# Reading a minibinder interface on ribosomal protein uL18

The starting design was a 63-residue helical minibinder, modelled with its second and third helices against large ribosomal subunit protein uL18 from Herminiimonas arsenicoxydans.

Target sequence: MDKKQSRLRRGRQTRAKIAELKVIRLAVHRTNLHIYASIIGPDAKILASASTAEAEVRKELAGQSGAGGNVAAAALVGKRVAEKALKAGIAEVAFDRSGFRYHGRVKAVAEAAREAGLKF

Starting design: SRRDEKRAEIRRLLPRFSPENQPAFQALQRELFADNGLSDAEEEALLADFIDFMRWLLRELAR

Computed backbone of the complex, before any changes:
Amino acid sequence: MDKKQSRLRRGRQTRAKIAELKVIRLAVHRTNLHIYASIIGPDAKILASASTAEAEVRKELAGQSGAGGNVAAAALVGKRVAEKALKAGIAEVAFDRSGFRYHGRVKAVAEAAREAGLKF
Amino acid sequence: SRRDEKRAEIRRLLPRFSPENQPAFQALQRELFADNGLSDAEEEALLADFIDFMRWLLRELAR
């Protein structure tokens, strides 16, 4: 690799790292049993989180069919994580579906988070 | 027990997170380890699922 191309490649890597470090993101992870939402800062710090694994969420879902694995559960998680983020002073994020398709439970998290006031 | 094995795995995974991220998990860990009225099988499944989440998140934070 010649010096010019090496320098250009290093410049692109640096800008991508800076952009990634400046973005607060809402990351979503789903399993067959649960859904997890995390607000992650540009420094890889977890700023807020919510999930169907939390006792309050499990209790709230206890009379519902398909408890931790349905769209209603995902919406509750989206609402809770957005409320925690806003309380911590975080109003704007990038949505990171982490390779999951934007439908079903993942979409429900995103829509509920927006309805609760989170911008993305 | 299988529950105890999964609790031990969670304790092993926690130090792999940066110190500033550990408090976020310690609160949930205390909740997961507390008496919550779950059967042994329900608790084992919940702990196993949380281990999967912790491992995924370790990879995610390293990106």

On binder helix 2, N21 hydrogen-bonded to the backbone of target loop residues A44 and I46, F25 rested on target I46, and E31 lay against target E54 and A55. On binder helix 3, D49, D52, F53 and W56 covered the region around target H29, T31 and Y36, while E60 formed a salt bridge with target R25.

All structures and outcomes here were computed, not measured. Below, residues belong to the binder unless marked as the target's, and the starting design served as the first lead.

## 1. L57→N and E60→Q

With L57→N and E60→Q, the complex was predicted to form less readily. On helix 3, Q60 kept a backbone hydrogen bond to target R25 but lost the salt bridge, and N57 gave up a faint contact with target I40. Either the lost charge or the lost hydrophobic side chain could have been responsible.

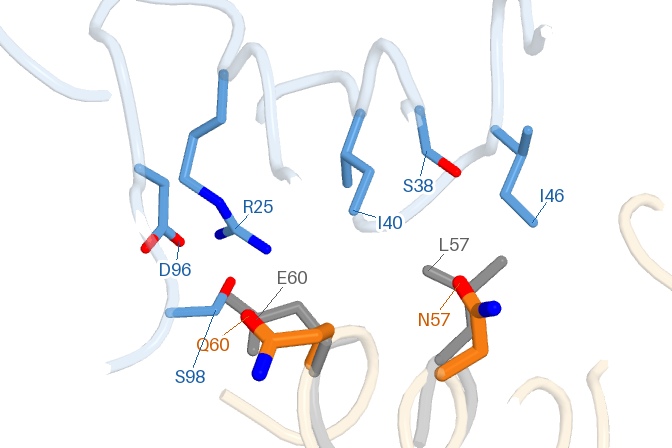
L57→N and E60→Q, with old side chains gray, new ones orange, and target residues including R25, I40 and I46 blue. In every panel, a dashed line is a polar contact in that particular model; the text goes by what most predictions agree on, which may be fewer bonds.

## 2. N21→M

Variant N21→M showed a large loss in predicted affinity. Methionine lacks the amide that had bonded to the backbone of target A44 and I46. The variant could not be placed reliably, so blaming those bonds is an inference.

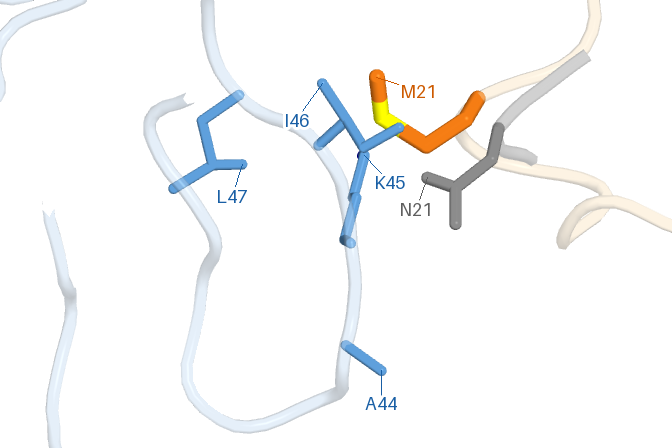
N21→M, laid onto the earlier design's pose, beside target A44, K45 and I46.

## 3. N21→L

For N21→L, the predicted verdict on binding was severe impairment. Again, no dependable pose emerged. Leucine is close to asparagine in size, which suggested that this target loop needed hydrogen bonding more than bulk.

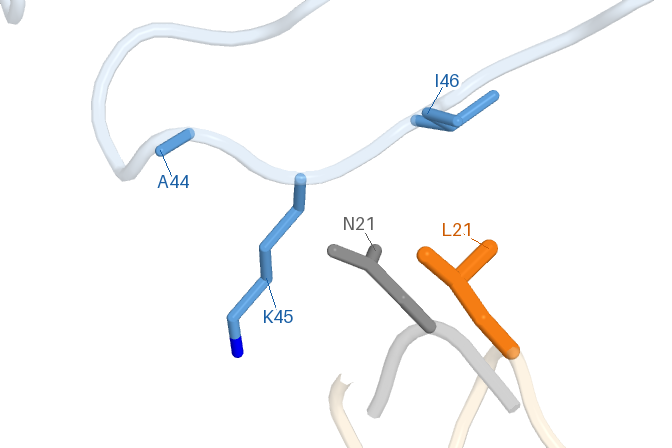
N21→L beside target A44, K45 and I46.

## 4. F25→V

After F25→V, the complex was predicted to form far more readily, and this variant became the current lead. Valine only grazed target I46, where phenylalanine had packed, but neighboring A24 now settled against that residue. Removing the ring may have let helix 2 sit more snugly.

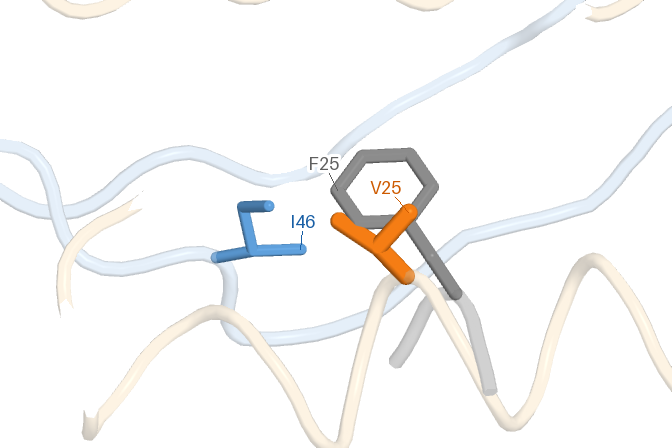
F25→V next to target I46.

## 5. L28→F and L32→V

Adding L28→F and L32→V brought a gain in predicted affinity, and both were carried forward. On helix 2, F28 lay against target Y36, S49 and S51, which leucine had only brushed. V32 exchanged contact with target E54 for target Y36. Better coverage of these strands plausibly helped, though neither mutation was tested alone.

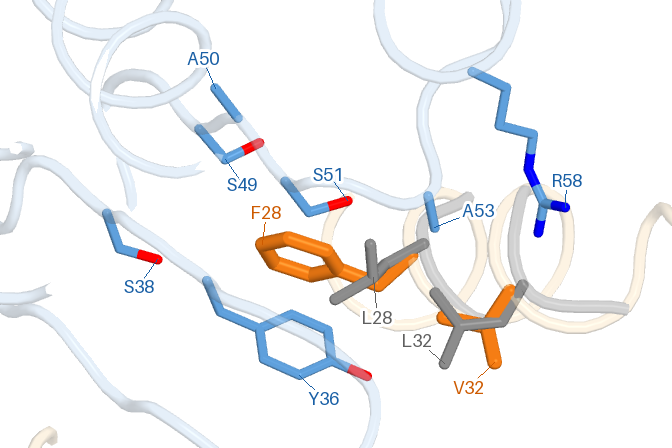
L28→F and L32→V near target Y36, S49, S51 and A53, with the old binder laid onto the new pose.

## 6. E31→W and E60→D

Introducing E31→W and E60→D impaired predicted binding. W31 spread across target Y36 and S49 through S51, while F28 and V32 both lost target Y36. D60 retained the salt bridge to target R25. The tryptophan may have competed with its neighbors for the same surface.

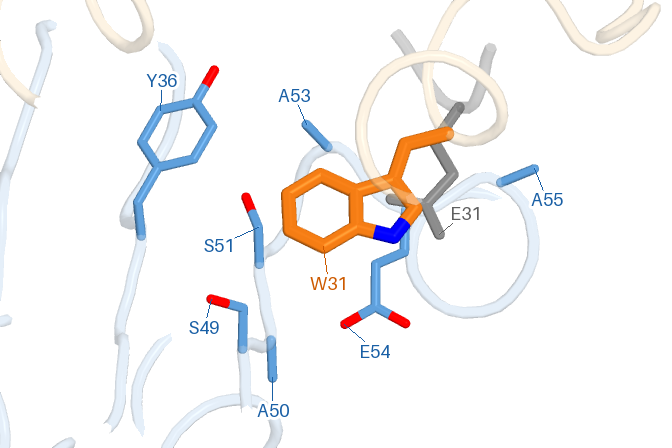
E31→W among target Y36, S49, S51, A53 and E54.

## 7. D49→Q and F50→M

With D49→Q and F50→M, the complex was expected to form about as readily, so the current lead stayed. On helix 3, Q49 abandoned hydrogen bonds to the target's T31–L33 loop for contacts with target H34, Y36 and A53, while M50 found no stable partner. The pose shifted, and a new salt bridge from E20 to target K45 may have helped compensate.

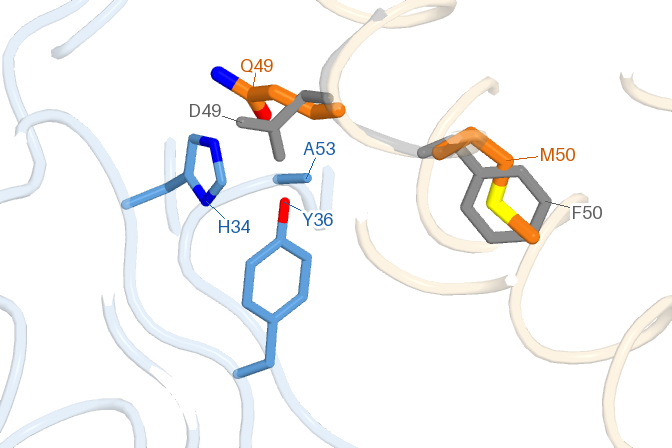
D49→Q and F50→M near target H34, Y36 and A53, with the old binder laid onto the new pose.

## 8. E60→D

Variant E60→D showed essentially no change in predicted affinity and was not kept. The shorter acid still paired with target R25, suggesting that charge mattered more than reach. This also pointed to E31→W as the likely liability in trial 6.

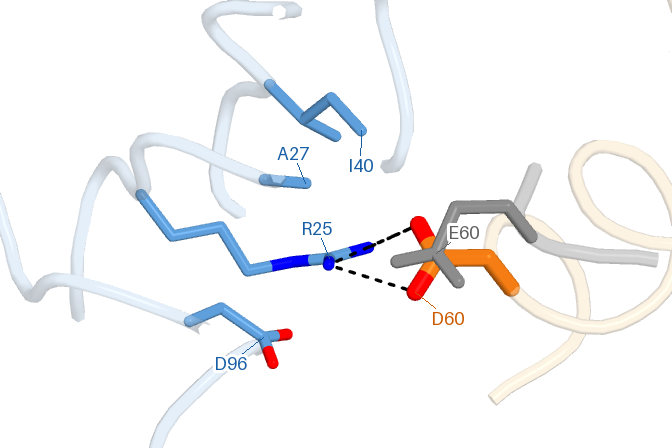
E60→D near target R25, A27, I40 and D96.

## 9. E31→F

For E31→F, the computed verdict on binding was a large impairment. F31 touched target E54 and A55 but lost the backbone hydrogen bond to target R58. As with tryptophan, F28 and V32 came off target Y36, so an aromatic ring here seemed to disturb neighboring packing.

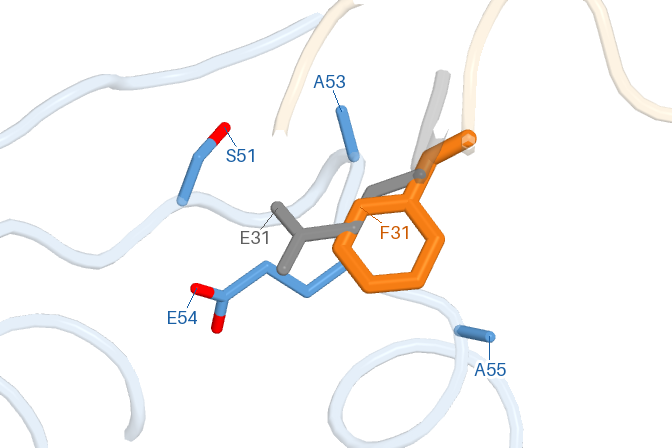
E31→F beside target S51, A53, E54 and A55.

## 10. L46→Y and L61→K

After L46→Y and L61→K, the modelled complex formed about as readily, and neither was retained. Y46 left target L33 for target H34, A53 and R58. Farther along helix 3, K61 traded packing against target A44 and I46 for a salt bridge with target D96. In the shifted pose, gains and losses apparently balanced.

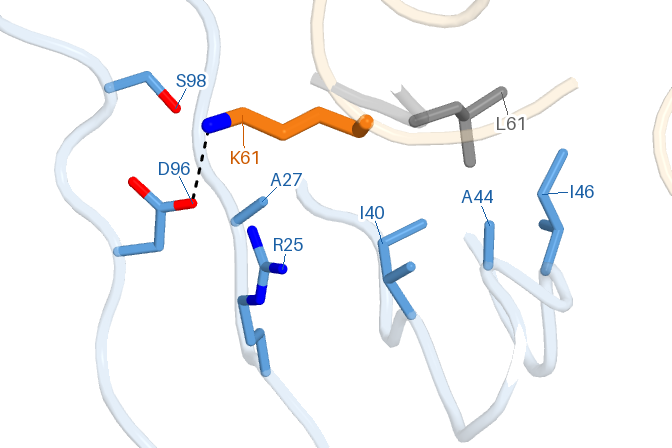
L61→K among target R25, I40, I46 and D96.

## 11. F28→R and L61→M

The variant carrying F28→R and L61→M had roughly unchanged predicted affinity, leaving the current lead in place. M61 preserved leucine's contacts, whereas R28 kept only target S49 from the ring's former patch. A new salt bridge between D35 and target R58 may have offset that loss.

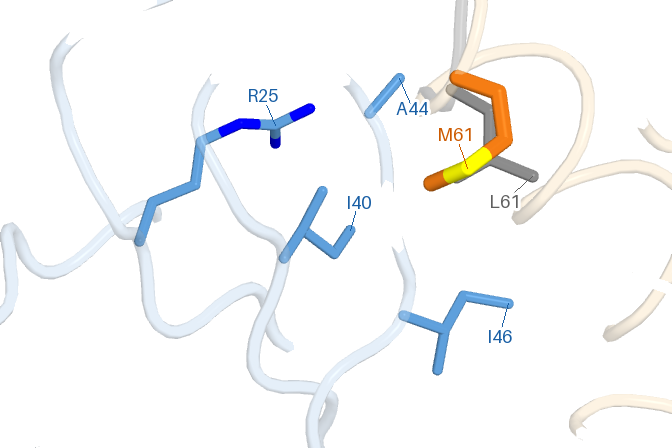
L61→M near target I40, A44 and I46.

## 12. V32→E and R63→P

When V32→E and R63→P were introduced, predicted binding suffered. Position 32 lost target Y36, as did F28, while proline at the binder's end removed a positive charge near target R25. That removal should ease repulsion, making glutamate the likelier cause, although the two were not separated.

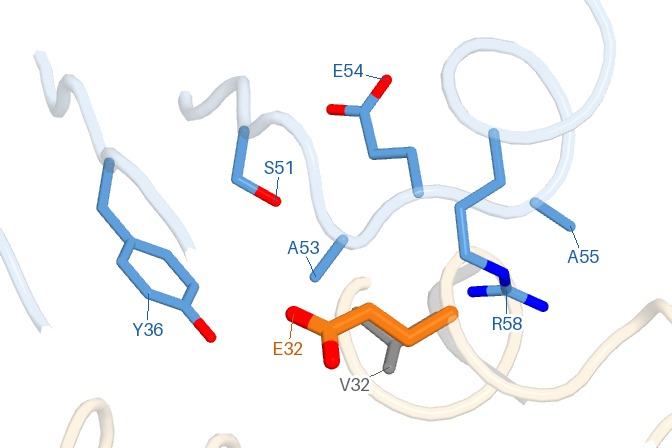
V32→E near target Y36, A53 and R58, with the old binder laid onto the new pose.

## 13. N21→L and V32→L

With N21→L and V32→L, the complex was predicted to form far less readily. L21 merely skimmed the target's A44–I46 loop, without asparagine's hydrogen bonds, and L32 exchanged target Y36 for target E54. Given trial 3, position 21 probably accounted for much of the drop.

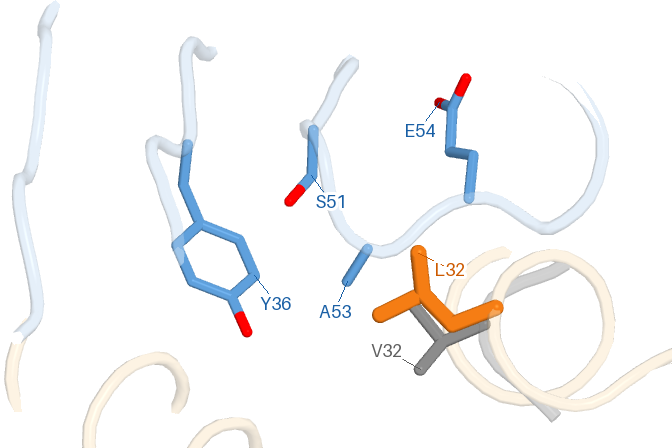
V32→L near target Y36, A53 and E54, with the old binder laid onto the new pose.

## 14. N21→Y and F53→I

Pairing N21→Y with F53→I gave a steep loss in computed affinity. The mutations removed both the amide that held the target loop and the ring that lay against target H29 and Y36. The resulting pose was too uncertain to interpret new contacts.

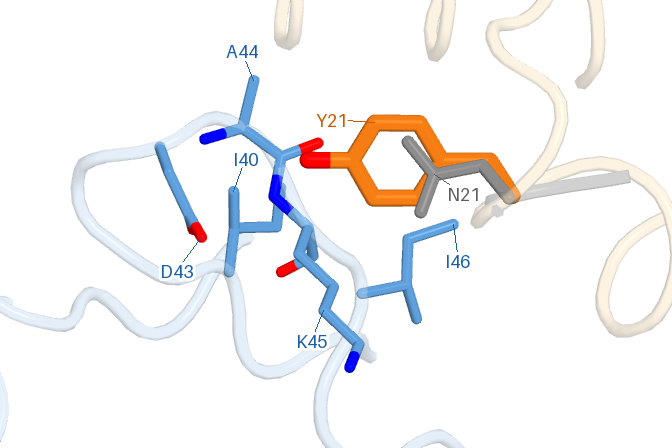
N21→Y, laid onto the earlier design's pose, near target D43, A44 and I46.

## 15. F28→L and F53→L

The predicted verdict for F28→L with F53→L was impaired binding. L28 lost target Y36 and S51, and L53 lost target H29. Shrinking both rings at once probably left these target strands less well covered.

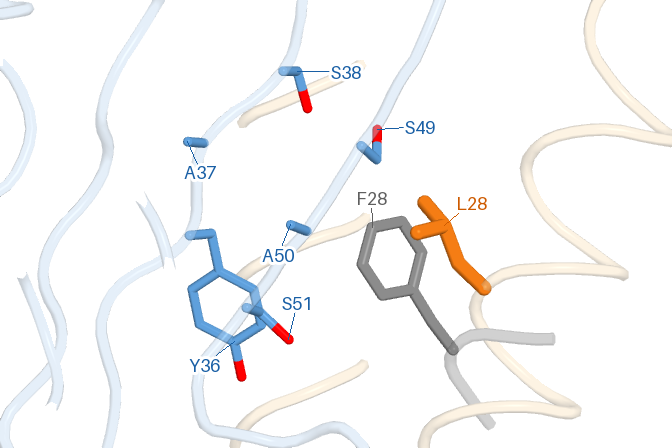
F28→L beside target Y36, S49 and S51.

## 16. N21→Y and W56→S

After N21→Y and W56→S, the complex was expected to form much less readily. Y21 bonded to the backbone of target D43 instead of target A44 and I46. S56 hydrogen-bonded to target H29 but lacked tryptophan's packing against target A27 and V28. The new bonds appeared to be poor substitutes, though the separate cost of W56→S remained unknown.

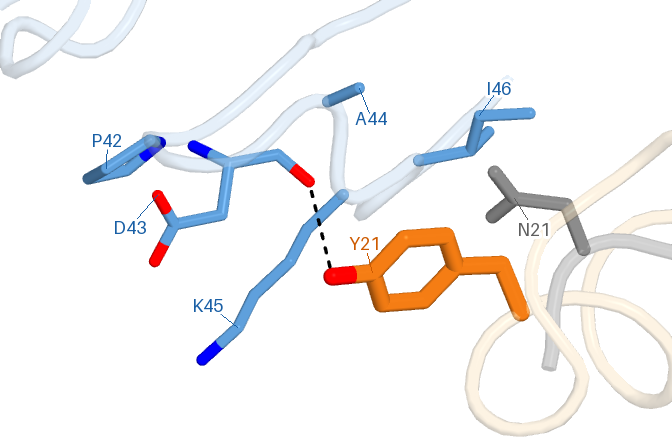
N21→Y beside target D43, A44, K45 and I46.

## 17. E20→A

Variant E20→A left predicted affinity about the same and was not adopted. Glutamate had leaned on target K45 from helix 2, whereas alanine made no lasting contact. That interaction apparently contributed little.

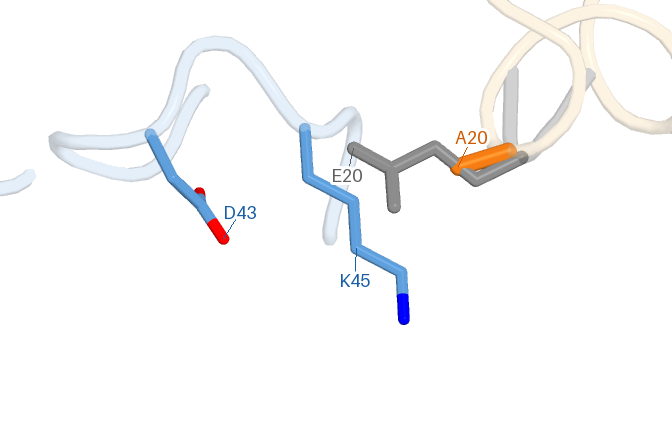
E20→A near target D43 and K45.

## 18. E31→L and D49→P

For E31→L with D49→P, the predicted verdict on binding was no real change, and the current lead stood. L31 made a backbone hydrogen bond with target A55. P49 touched target H34 but lost the bonds to the target's T31–L33 loop. Proline also tends to disrupt helices, and the contacts did not clearly explain this tolerance.

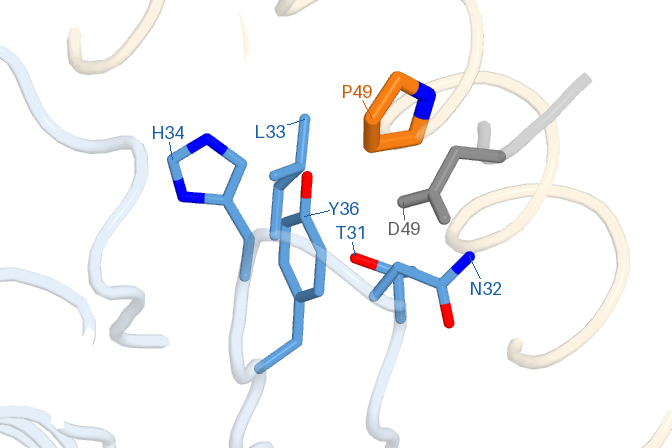
D49→P beside target T31, N32, L33 and H34.

## 19. P23→R and F53→M

With P23→R and F53→M, the complex was predicted to form more readily, and both were kept. Position 23 had no persistent target contact before or after. M53 retained target Y36 but lost target H29, while F17 gained target I46 and E20 formed a salt bridge with target K45. Replacing proline may have steadied helix 2, or flexible methionine may have eased the fit, but neither effect was isolated.

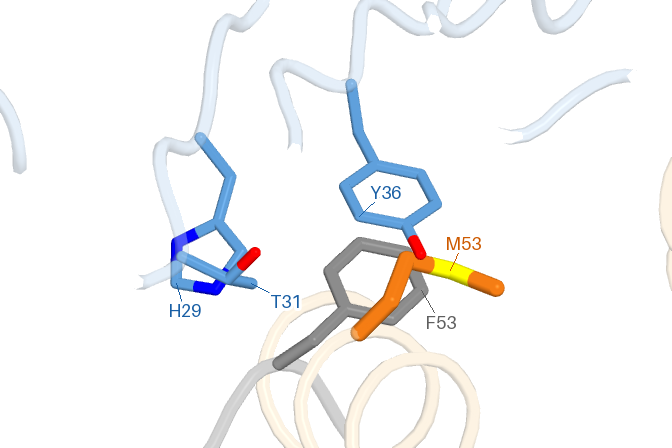
F53→M near target H29, T31 and Y36.

## The final design and what the target wants

The best design came from trial 19. It carried P23→R, F25→V, L28→F, L32→V and F53→M, had a confidently modelled interface, and far surpassed the start in predicted binding.

Final design: SRRDEKRAEIRRLLPRFSPENQRAVQAFQREVFADNGLSDAEEEALLADFIDMMRWLLRELAR

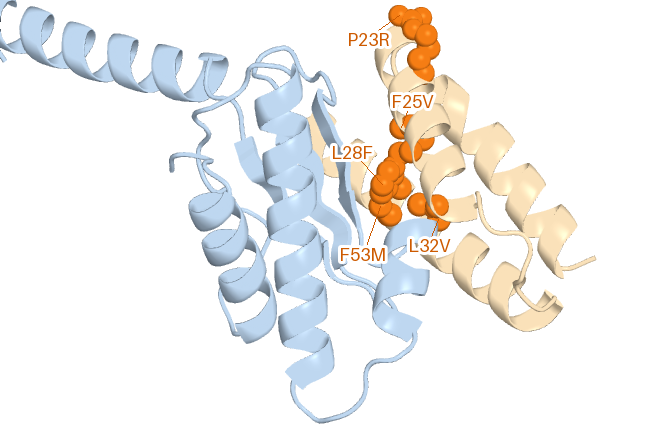
The final complex, with the target pale blue, the binder pale orange, and side chains that differ from the start as orange spheres.

The predictions most consistently favored asparagine at binder position 21, bonded to the backbone of target A44 and I46. Every variant with methionine, leucine or tyrosine there fared far worse. Nearby, they preferred compact valine to phenylalanine at 25. They also favored F28 with V32 over the surface around target Y36, S51 and A53, although arginine at 28 was tolerated alongside L61→M.

On helix 3, the predictions favored an acid of either length at 60, facing target R25, and methionine at 53 when accompanied by R23 on helix 2. W56 supplied broad packing against target A27 through H29, though it was never changed alone. Positions 20, 46, 49, 50 and 61 accepted the substitutions tried.

The changes to avoid, by these predictions, were replacing N21 and placing an aromatic ring at 31. Paired mutations also cautioned, less directly, against an acid at 32, leucines at both 28 and 53, and a neutral residue at 60 together with a polar one at 57.